Mutating a nanobody against a bacterial response regulator domain

The target is a bacterial response regulatory domain-containing protein, possibly just one domain of it: MEKGYILVAEDDPVLREVYVKKFSIAGYKIHTANNGEETLTAIEQETPDLLLLDINMPVMDGFSVLEKFPKEERTFPIILLTNFGDDKNRARGEELGADDYFIKSQMTMRKLLEMVDDLMKARRYWNK

The starting binder is a nanobody (VHH): EVQLVESGGGLVQAGGSLRLSCVASGIDISGDVMAWYRQPPGNERDWVATIWETLTHSADSVKGRFTVSRDNAKNTLYLQMNSLEPEDTATYYCWDWDYGIWGQGTLVTVSS

Co-folded model of the target and the binder:
């Protein structure tokens, strides 16, 4: 049985493949979305246990997706993904209710796995 | 000791080409997610290109002009830069996402 279902919204095809491999090896079920509209469709088809959400995506950006899932109305945590920790993007993500943020240029893939593991473990704890 | 060392920067005329190298020591980069970033004078670092295994993706601003590649036998990451423009002037850094380390950077200056 898998450790939970992670949805990754990321427009970079290289990073999508990296996420699929790394999280699958870690024991998660993982699906990807290429843009904000695909992300919304994927959530409607199957609610994820956690969403990794890139801010910069074509068609519909990550902030637009986050706005559709206010923290008080969703059942899953959202980690925002960004290339650099821009104060404006971080403040906007916090205002819109993101649960955490990951800075690709400052944090390792191992750190991302830890953040996901921690949130998934806390979710299971509080649901029991 | 683990380090990444960039080289190949310099002064080049607009329209010219350069090939940057990033040699890794103390780690094996063959399975790592690697990237090139650049920092124009007085600005923040910007993403340029990412490589993992044989997959590559580049920023729109450099697509078609810059190519990232890797030689696993030499433990080296490359950035081939063609059709250089003055706006490409920056210090170029390599980044190993798996180990969380930056190189020291190599300066590229493109004169008009």
């Amino acid at each position: 049985m898998e450790k939970g279902y992670i949805l990754v919204a990321e427009d970079d095809p290289v990073l999508r493949e990296v996420y699929v491999k790394k999280f699958s090896i870690a024991g998660y079920k993982i699906h990807t979305a290429n843009n904000g509209e695909e992300t919304l469709t994927a959530i409607e088809q199957e609610t994820p246990d956690l969403l990794l959400l890139d801010i910069n995506m074509p068609v519909m950006d990550g902030f637009s997706v986050l706005e559709k899932f206010p923290k008080e109305e969703r059942t899953f945590p959202i980690i925002l993904l960004t290339n650099f920790g821009d104060d404006k993007n971080r403040a906007r993500g916090e205002e819109l209710g993101a649960d955490d943020y990951f800075i690709k240029s400052q944090m390792t893939m191992r750190k991302l796995l830890e953040m996901v593991d921690d949130l998934m473990k806390a979710r299971r704890y509080w649901n029991k | 000791e683990v380090q990444l060392v960039e080289s190949g920067g310099g002064l080049v005329q607009a329209g010219g080409s350069l090939r940057l190298s990033c040699v890794a020591s103390g780690i094996d980069i063959s399975g790592d997610v690697m990237a090139w970033y650049r920092q124009p004078p007085g600005n923040e670092r910007d993403w340029v290109a990412t490589i993992w295994e044989t997959l590559t993706h580049s920023a729109d601003s450099v697509k078609g002009r810059f190519t990232v590649s890797r030689d696993n036998a030499k433990n080296t990451l490359y950035l081939q830069m063609n059709s250089l423009e003055p706006e490409d002037t920056a210090t170029y850094y390599c980044w190993d996402w798996d180990y969380g380390i930056w190189g020291q950077g190599t300066l590229v200056t493109v004169s008009s």

The site combines helical target residues (P13, V14, L15, E17, V18, K21, K22 and M109) with loop residues (D12, N83, F84 and K104 through T108). The nanobody's CDR1 and CDR2 lie mainly against the stretch from D12 to K21, while CDR3 and part of the framework meet the loop around S105. Residues are numbered sequentially along each chain, without an antibody numbering scheme.

All the structures and binding effects described here come from computer prediction, not from experiments. Each mutant is compared with the parent sequence, meaning the best design up to that point.

1. L55I changes a CDR2 leucine that rests against the target's V14 and E17. Predicted affinity is lower. Isoleucine reaches the same residues and is similarly hydrophobic, so the cost may come from its shape, which branches closer to the backbone.

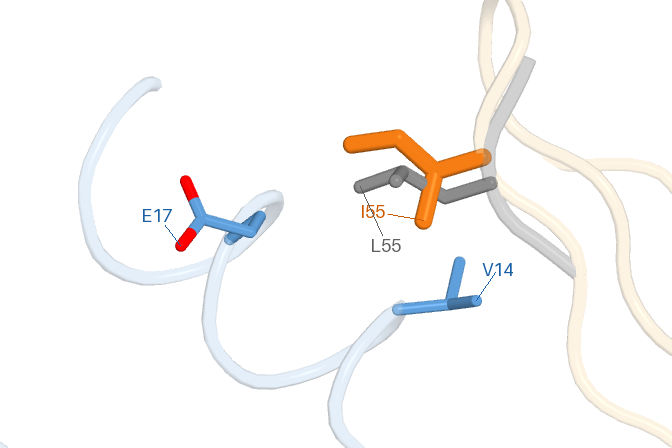
Binder mutation L55I beside target V14 and E17, with the old side chain in gray, the new one in orange and target residues in blue. The close-ups each come from a single predicted structure, whose polar contacts are dashed; the text follows the consensus of the predictions, so the two can differ.

2. L55V puts valine in place of that same leucine, next to target V14 and E17. This is expected to reduce affinity, and the model finds no reliable binding arrangement. Valine branches early like isoleucine and is also shorter, so it may fit this surface poorly.

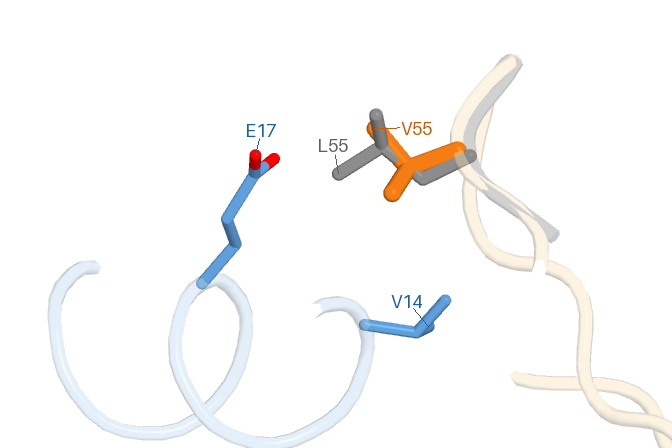
L55V with target residues V14 and E17.

3. D98Y replaces a CDR3 aspartate that forms a salt bridge with the target's K22. The mutant has lower predicted affinity and cannot be placed on the target with confidence. Losing the negative charge opposite the lysine is a likely cause, though tyrosine's bulk could also contribute.

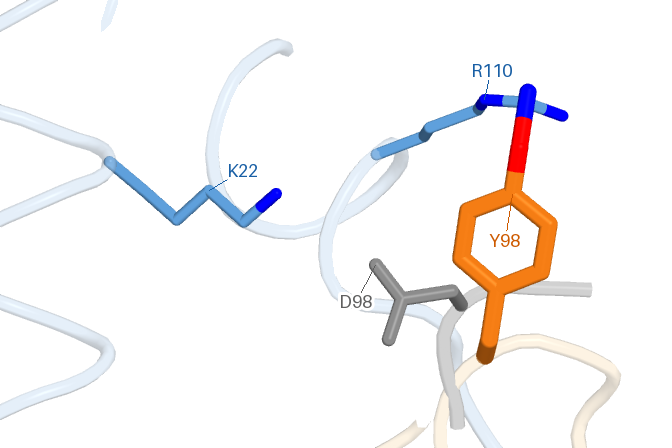
D98Y with target residues K22 and R110.

4. Y99F removes the hydroxyl from a CDR3 tyrosine that only grazes target T108. Predicted affinity is essentially unchanged, and the parent sequence stays. Phenylalanine makes the same glancing contact, which suggests that the hydroxyl adds little to the interface.

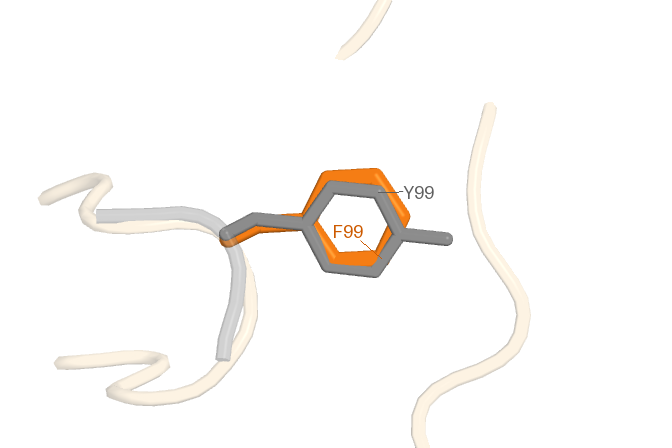
Y99F, with no target residue near enough to show.

5. L55P substitutes proline for the CDR2 leucine lying against target V14 and E17. Predicted affinity is much lower, with no dependable model of the complex. Proline lacks leucine's reach, restricts the backbone and has no amide hydrogen, so it may disturb local structure as well as packing.

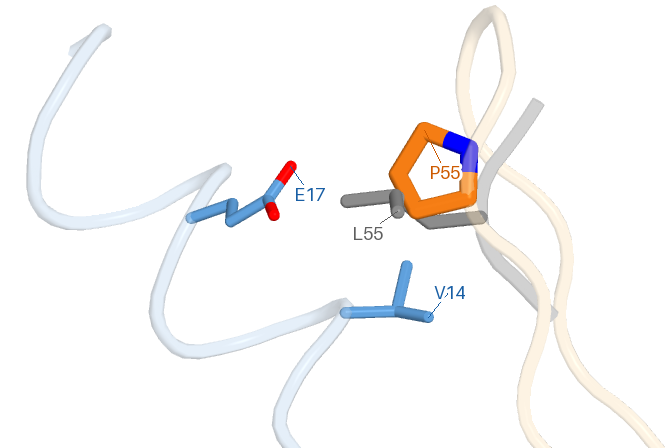
L55P with target residues V14 and E17.

6. H57L exchanges a CDR2 histidine that sits against the target's D12 and P13. The mutation is expected to reduce affinity sharply, and the binder's placement becomes uncertain. A flat, polar ring plausibly suits an aspartate and a proline better than a branched hydrocarbon does.

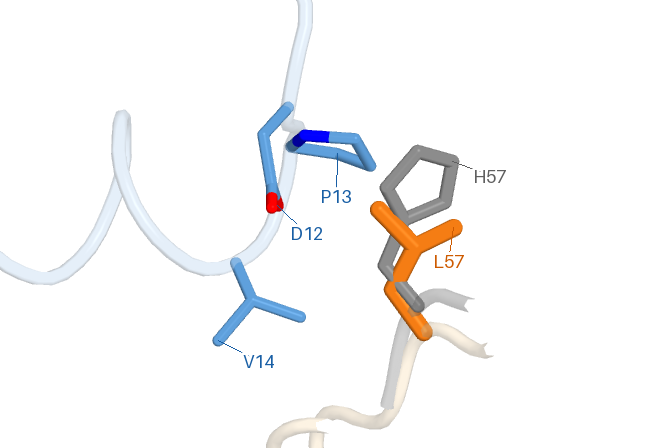
H57L with target residues D12, P13 and V14.

7. T50N alters a CDR2 threonine that is only loosely in touch with target D12, V14 and L15. Predicted affinity is higher, and this mutant becomes the parent sequence. The asparagine hydrogen-bonds to D12 and packs against V14. Its amide extends a little farther than threonine's hydroxyl, which probably turns a near miss into a useful polar contact.

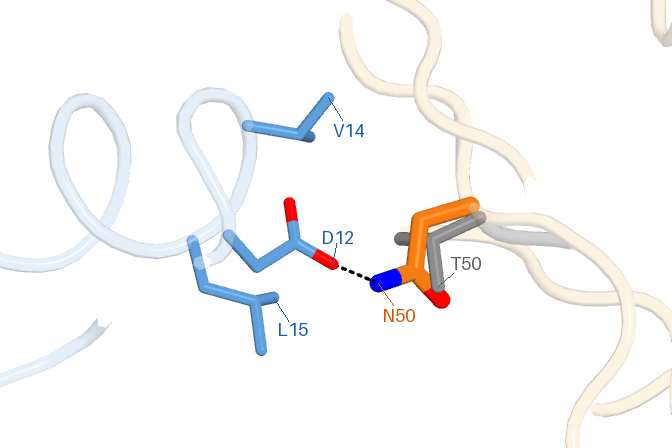
T50N with target residues D12, V14 and L15.

8. G100N adds a side chain to a CDR3 glycine that brushes target T108. Predicted affinity is lower. The asparagine packs against target Q106 and hydrogen-bonds to its backbone, and binder W95 gains packing with target K104, but binder Y37 loses target S105. The new contacts may not repay that shift, or the loop may need glycine's flexibility.

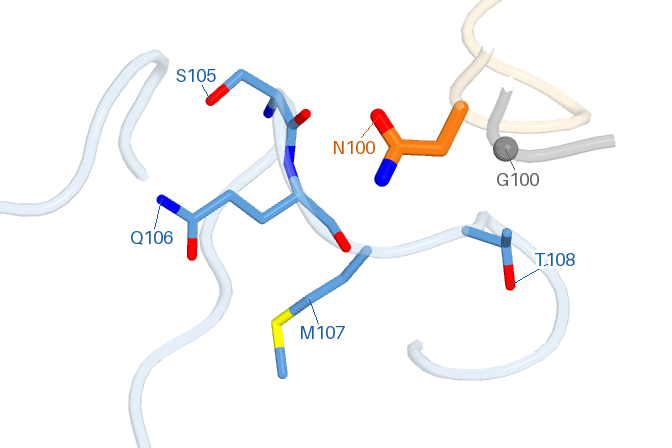
G100N with target residues S105, Q106, M107 and T108.

9. V33I and Y99H arrive together. The CDR1 valine packs against target V18, while the CDR3 tyrosine skims target T108. The pair is expected to enhance affinity, and both mutations enter the parent sequence. I33 still meets V18, and H99 remains marginal. A larger hydrophobic side chain could fill the space by V18 better, but the contacts show no clear gain, and neither mutation can be credited alone.

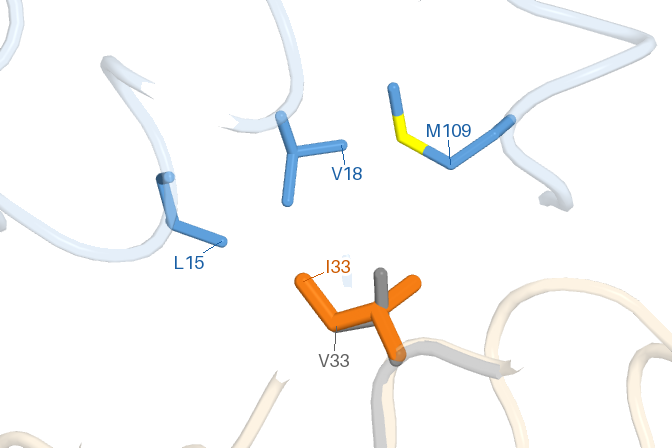
V33I with target residues L15, V18 and M109.

10. I33L swaps the CDR1 isoleucine, in contact with target V18, for its isomer. Predicted affinity is about the same, so isoleucine stays. Leucine touches target L15 as well as V18, suggesting that this hydrophobic patch accepts either branching pattern.

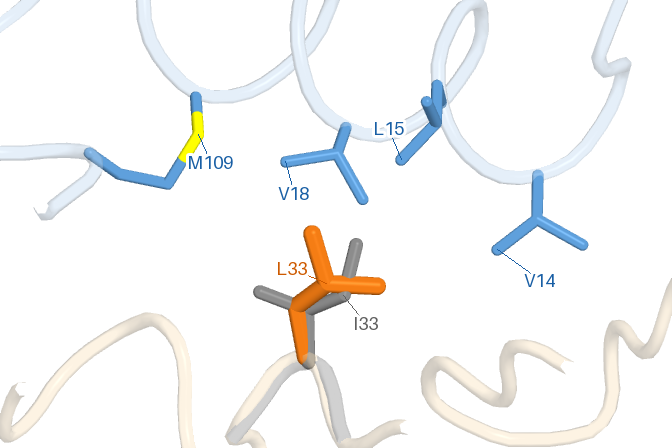
I33L with target residues V14, L15, V18 and M109.

11. H57Q puts glutamine where the CDR2 histidine meets target D12 and P13. Predicted affinity is far lower. Glutamine keeps those contacts, and binder W97 even gains packing with target F102 and hydrogen bonds to the backbone of target K104 and M107, so the contacts do not explain the drop. Since both leucine and glutamine fare badly, the histidine ring itself may matter.

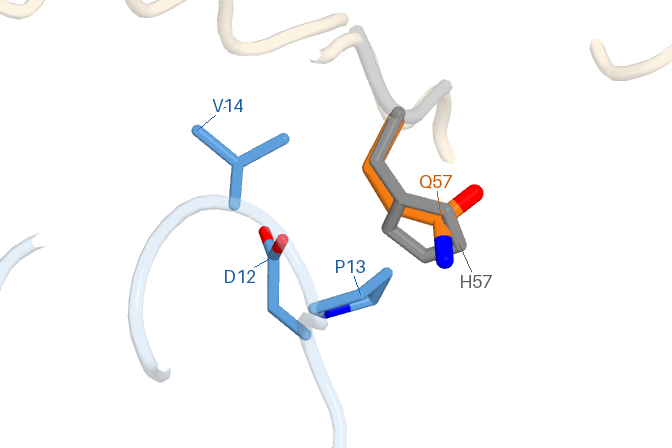
H57Q with target residues D12, P13 and V14.

12. N50K replaces the CDR2 asparagine that hydrogen-bonds to target D12 and packs against V14. The change is expected to reduce affinity. Lysine forms a salt bridge with D12 and touches L15, but it also brings a positive charge close to the target's K104.

    Nearby contacts shift too. Binder H57 and W97 gain interactions, while binder Y37, L55 and W95 lose ones with target N83, V14 and Q106, respectively. Charge repulsion and the longer side chain probably outweigh the salt bridge.

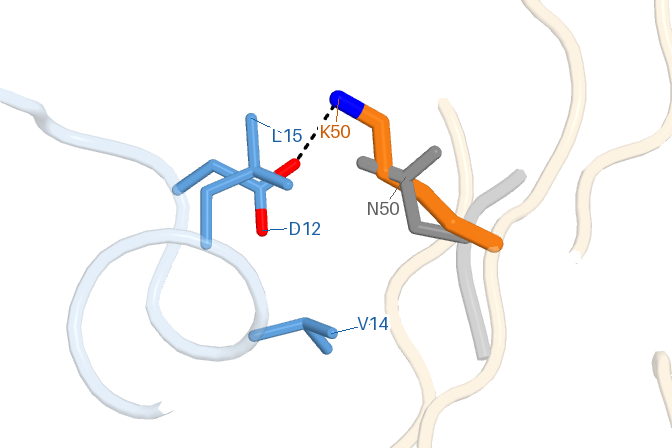
N50K with target residues D12, V14 and L15.

13. W97Y changes a CDR3 tryptophan that packs against target L15, K104 and M109 and shares a backbone-to-backbone hydrogen bond with M109. Predicted affinity is higher, and Y97 joins the parent sequence. Tyrosine keeps the K104 and M109 interactions but gives up L15, and binder L55 loses target V14. The smaller ring may settle in more easily, although the contacts alone do not account for the gain.

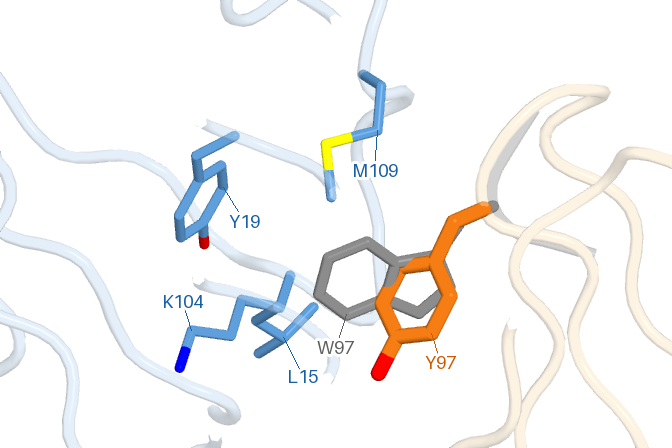
W97Y with target residues L15, Y19, K104 and M109.

14. W52I replaces a CDR2 tryptophan lying across target E17, V18 and K21. This is expected to reduce affinity greatly, and no convincing complex emerges. Tryptophan's broad face can cover both a valine and the hydrocarbon parts of charged side chains, a span that isoleucine probably cannot match.

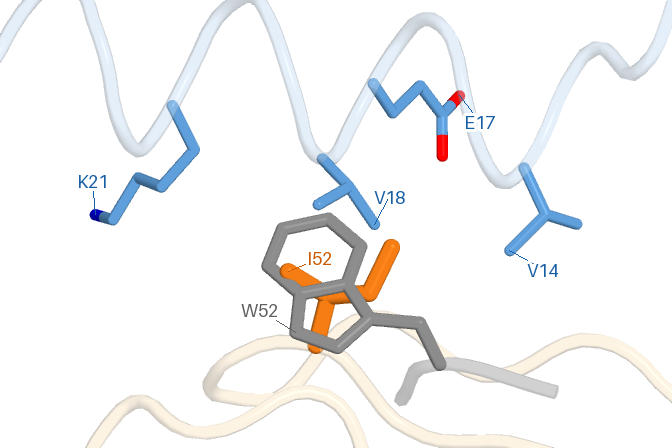
W52I with target residues V14, E17, V18 and K21.

15. G31L places leucine at a CDR1 glycine that makes no consistent contact with the target. Predicted affinity hardly moves, and the glycine is kept. Leucine finds no lasting partner either, so this position seems to lie outside the interface.

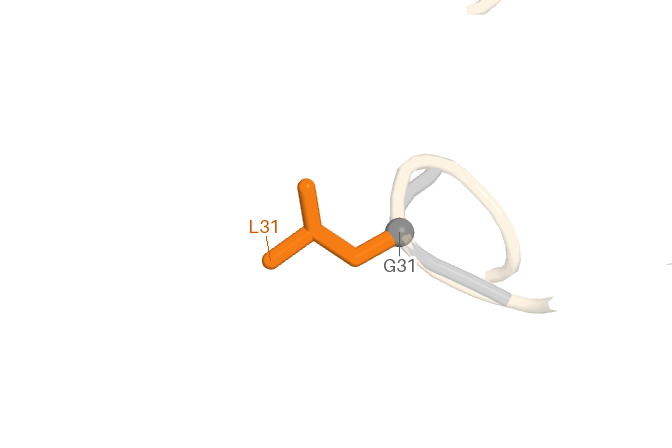
G31L, with no target residue near enough to show.

16. W95Q changes a CDR3 tryptophan that hydrogen-bonds to the backbone of target K104 and packs against S105 and Q106. The mutant's predicted affinity is much lower, and its position on the target is poorly defined. Glutamine can also donate a hydrogen bond, but it lacks the large, rigid ring that likely holds this loop contact in place.

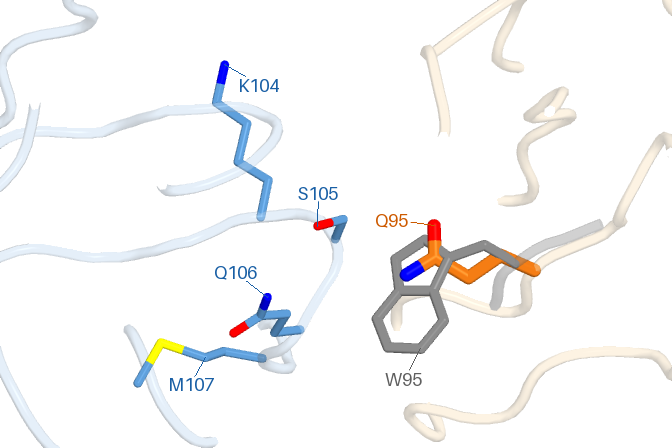
W95Q with target residues K104, S105, Q106 and M107.

17. I33L returns in the parent sequence that carries Y97, where the CDR1 isoleucine contacts target V14, L15 and V18. Predicted affinity is again comparable, and isoleucine remains. Leucine keeps L15 and V18 and trades V14 for M109, apparently an even exchange of hydrophobic partners.

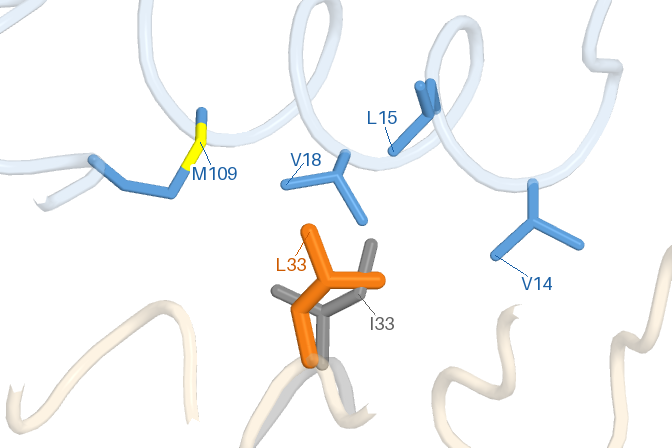
I33L in the Y97 background, with target residues V14, L15, V18 and M109.

18. I33M puts methionine in place of the isoleucine facing target V14, L15 and V18. Predicted affinity is lower. Methionine keeps the same partners, while binder E44 ends up near the target's D86, another negative charge. That repulsion could contribute, as could the cost of ordering a more flexible, unbranched side chain.

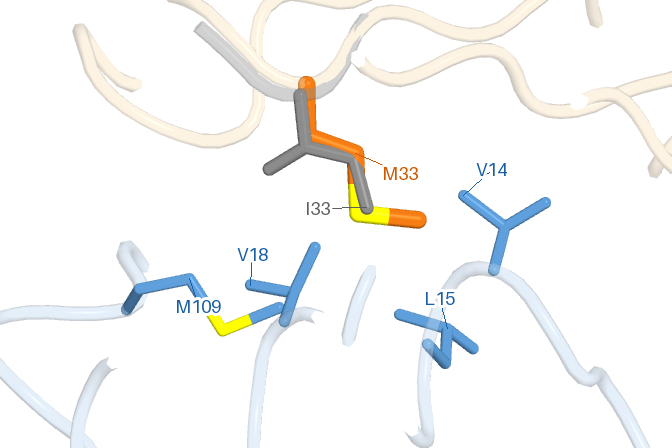
I33M with target residues V14, L15, V18 and M109.

19. T56M lengthens a CDR2 threonine that makes only faint contact with target V14. No real change in affinity is predicted, and the parent sequence stands. Methionine is just as peripheral, so its extra length appears to find nothing to pack against.

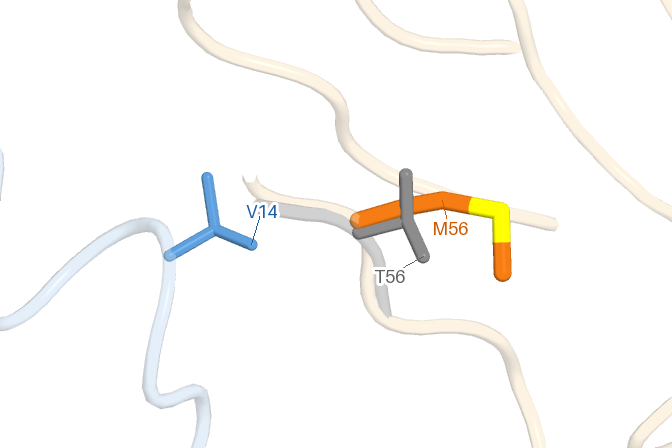
T56M with target residue V14.

The best design overall comes from mutant 13 and carries V33I, T50N, W97Y and Y99H. Its predicted affinity is far higher than that of the starting nanobody, and its interface is modelled with confidence.

Its sequence is: EVQLVESGGGLVQAGGSLRLSCVASGIDISGDIMAWYRQPPGNERDWVANIWETLTHSADSVKGRFTVSRDNAKNTLYLQMNSLEPEDTATYYCWDYDHGIWGQGTLVTVSS

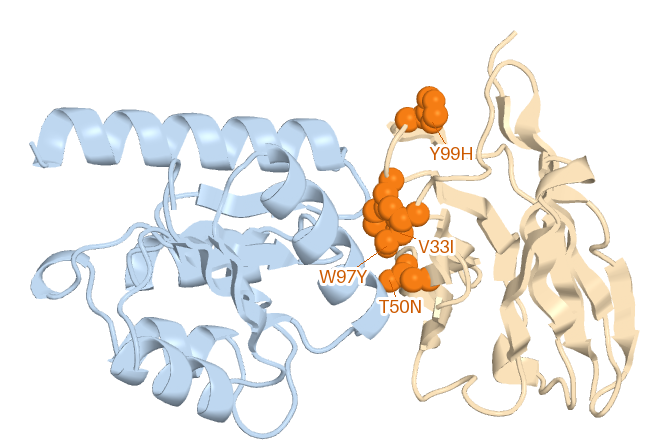
The whole final complex, with the target in pale blue, the binder in pale orange and the side chains that differ from the start as orange spheres.

Along the target's helix, the predictions favor a branched hydrophobic side chain, isoleucine or leucine, at binder position 33 over L15 and V18. They also favor the broad ring of binder W52 across target E17, V18 and K21, with leucine at binder position 55 beside E17. Acidic binder residues pair with the helix's lysines, E53 with K21 and D98 with K22, though only D98 is probed by mutation. Around target D12, the preference is for a compact, neutral hydrogen-bond donor, binder N50, together with the ring of binder H57 against D12 and P13.

At the target's K104 to M109 segment, the predictions favor aromatic side chains and hydrogen bonds to the backbone. Binder W95 bonds to K104, and Y97, preferred over tryptophan, packs against K104 and M109. The binder's framework residues Y37 and W102 also meet target S105 but go untested.

The modelled results argue most strongly against the tested losses of the rings at binder positions 52, 57 and 95, and against proline at 55. They also disfavor isoleucine or valine at 55, methionine at 33, tyrosine at 98, asparagine in place of G100, and a lysine at 50 that approaches the target's K104. Single mutations at the outlying binder positions 31, 56 and 99 make little predicted difference.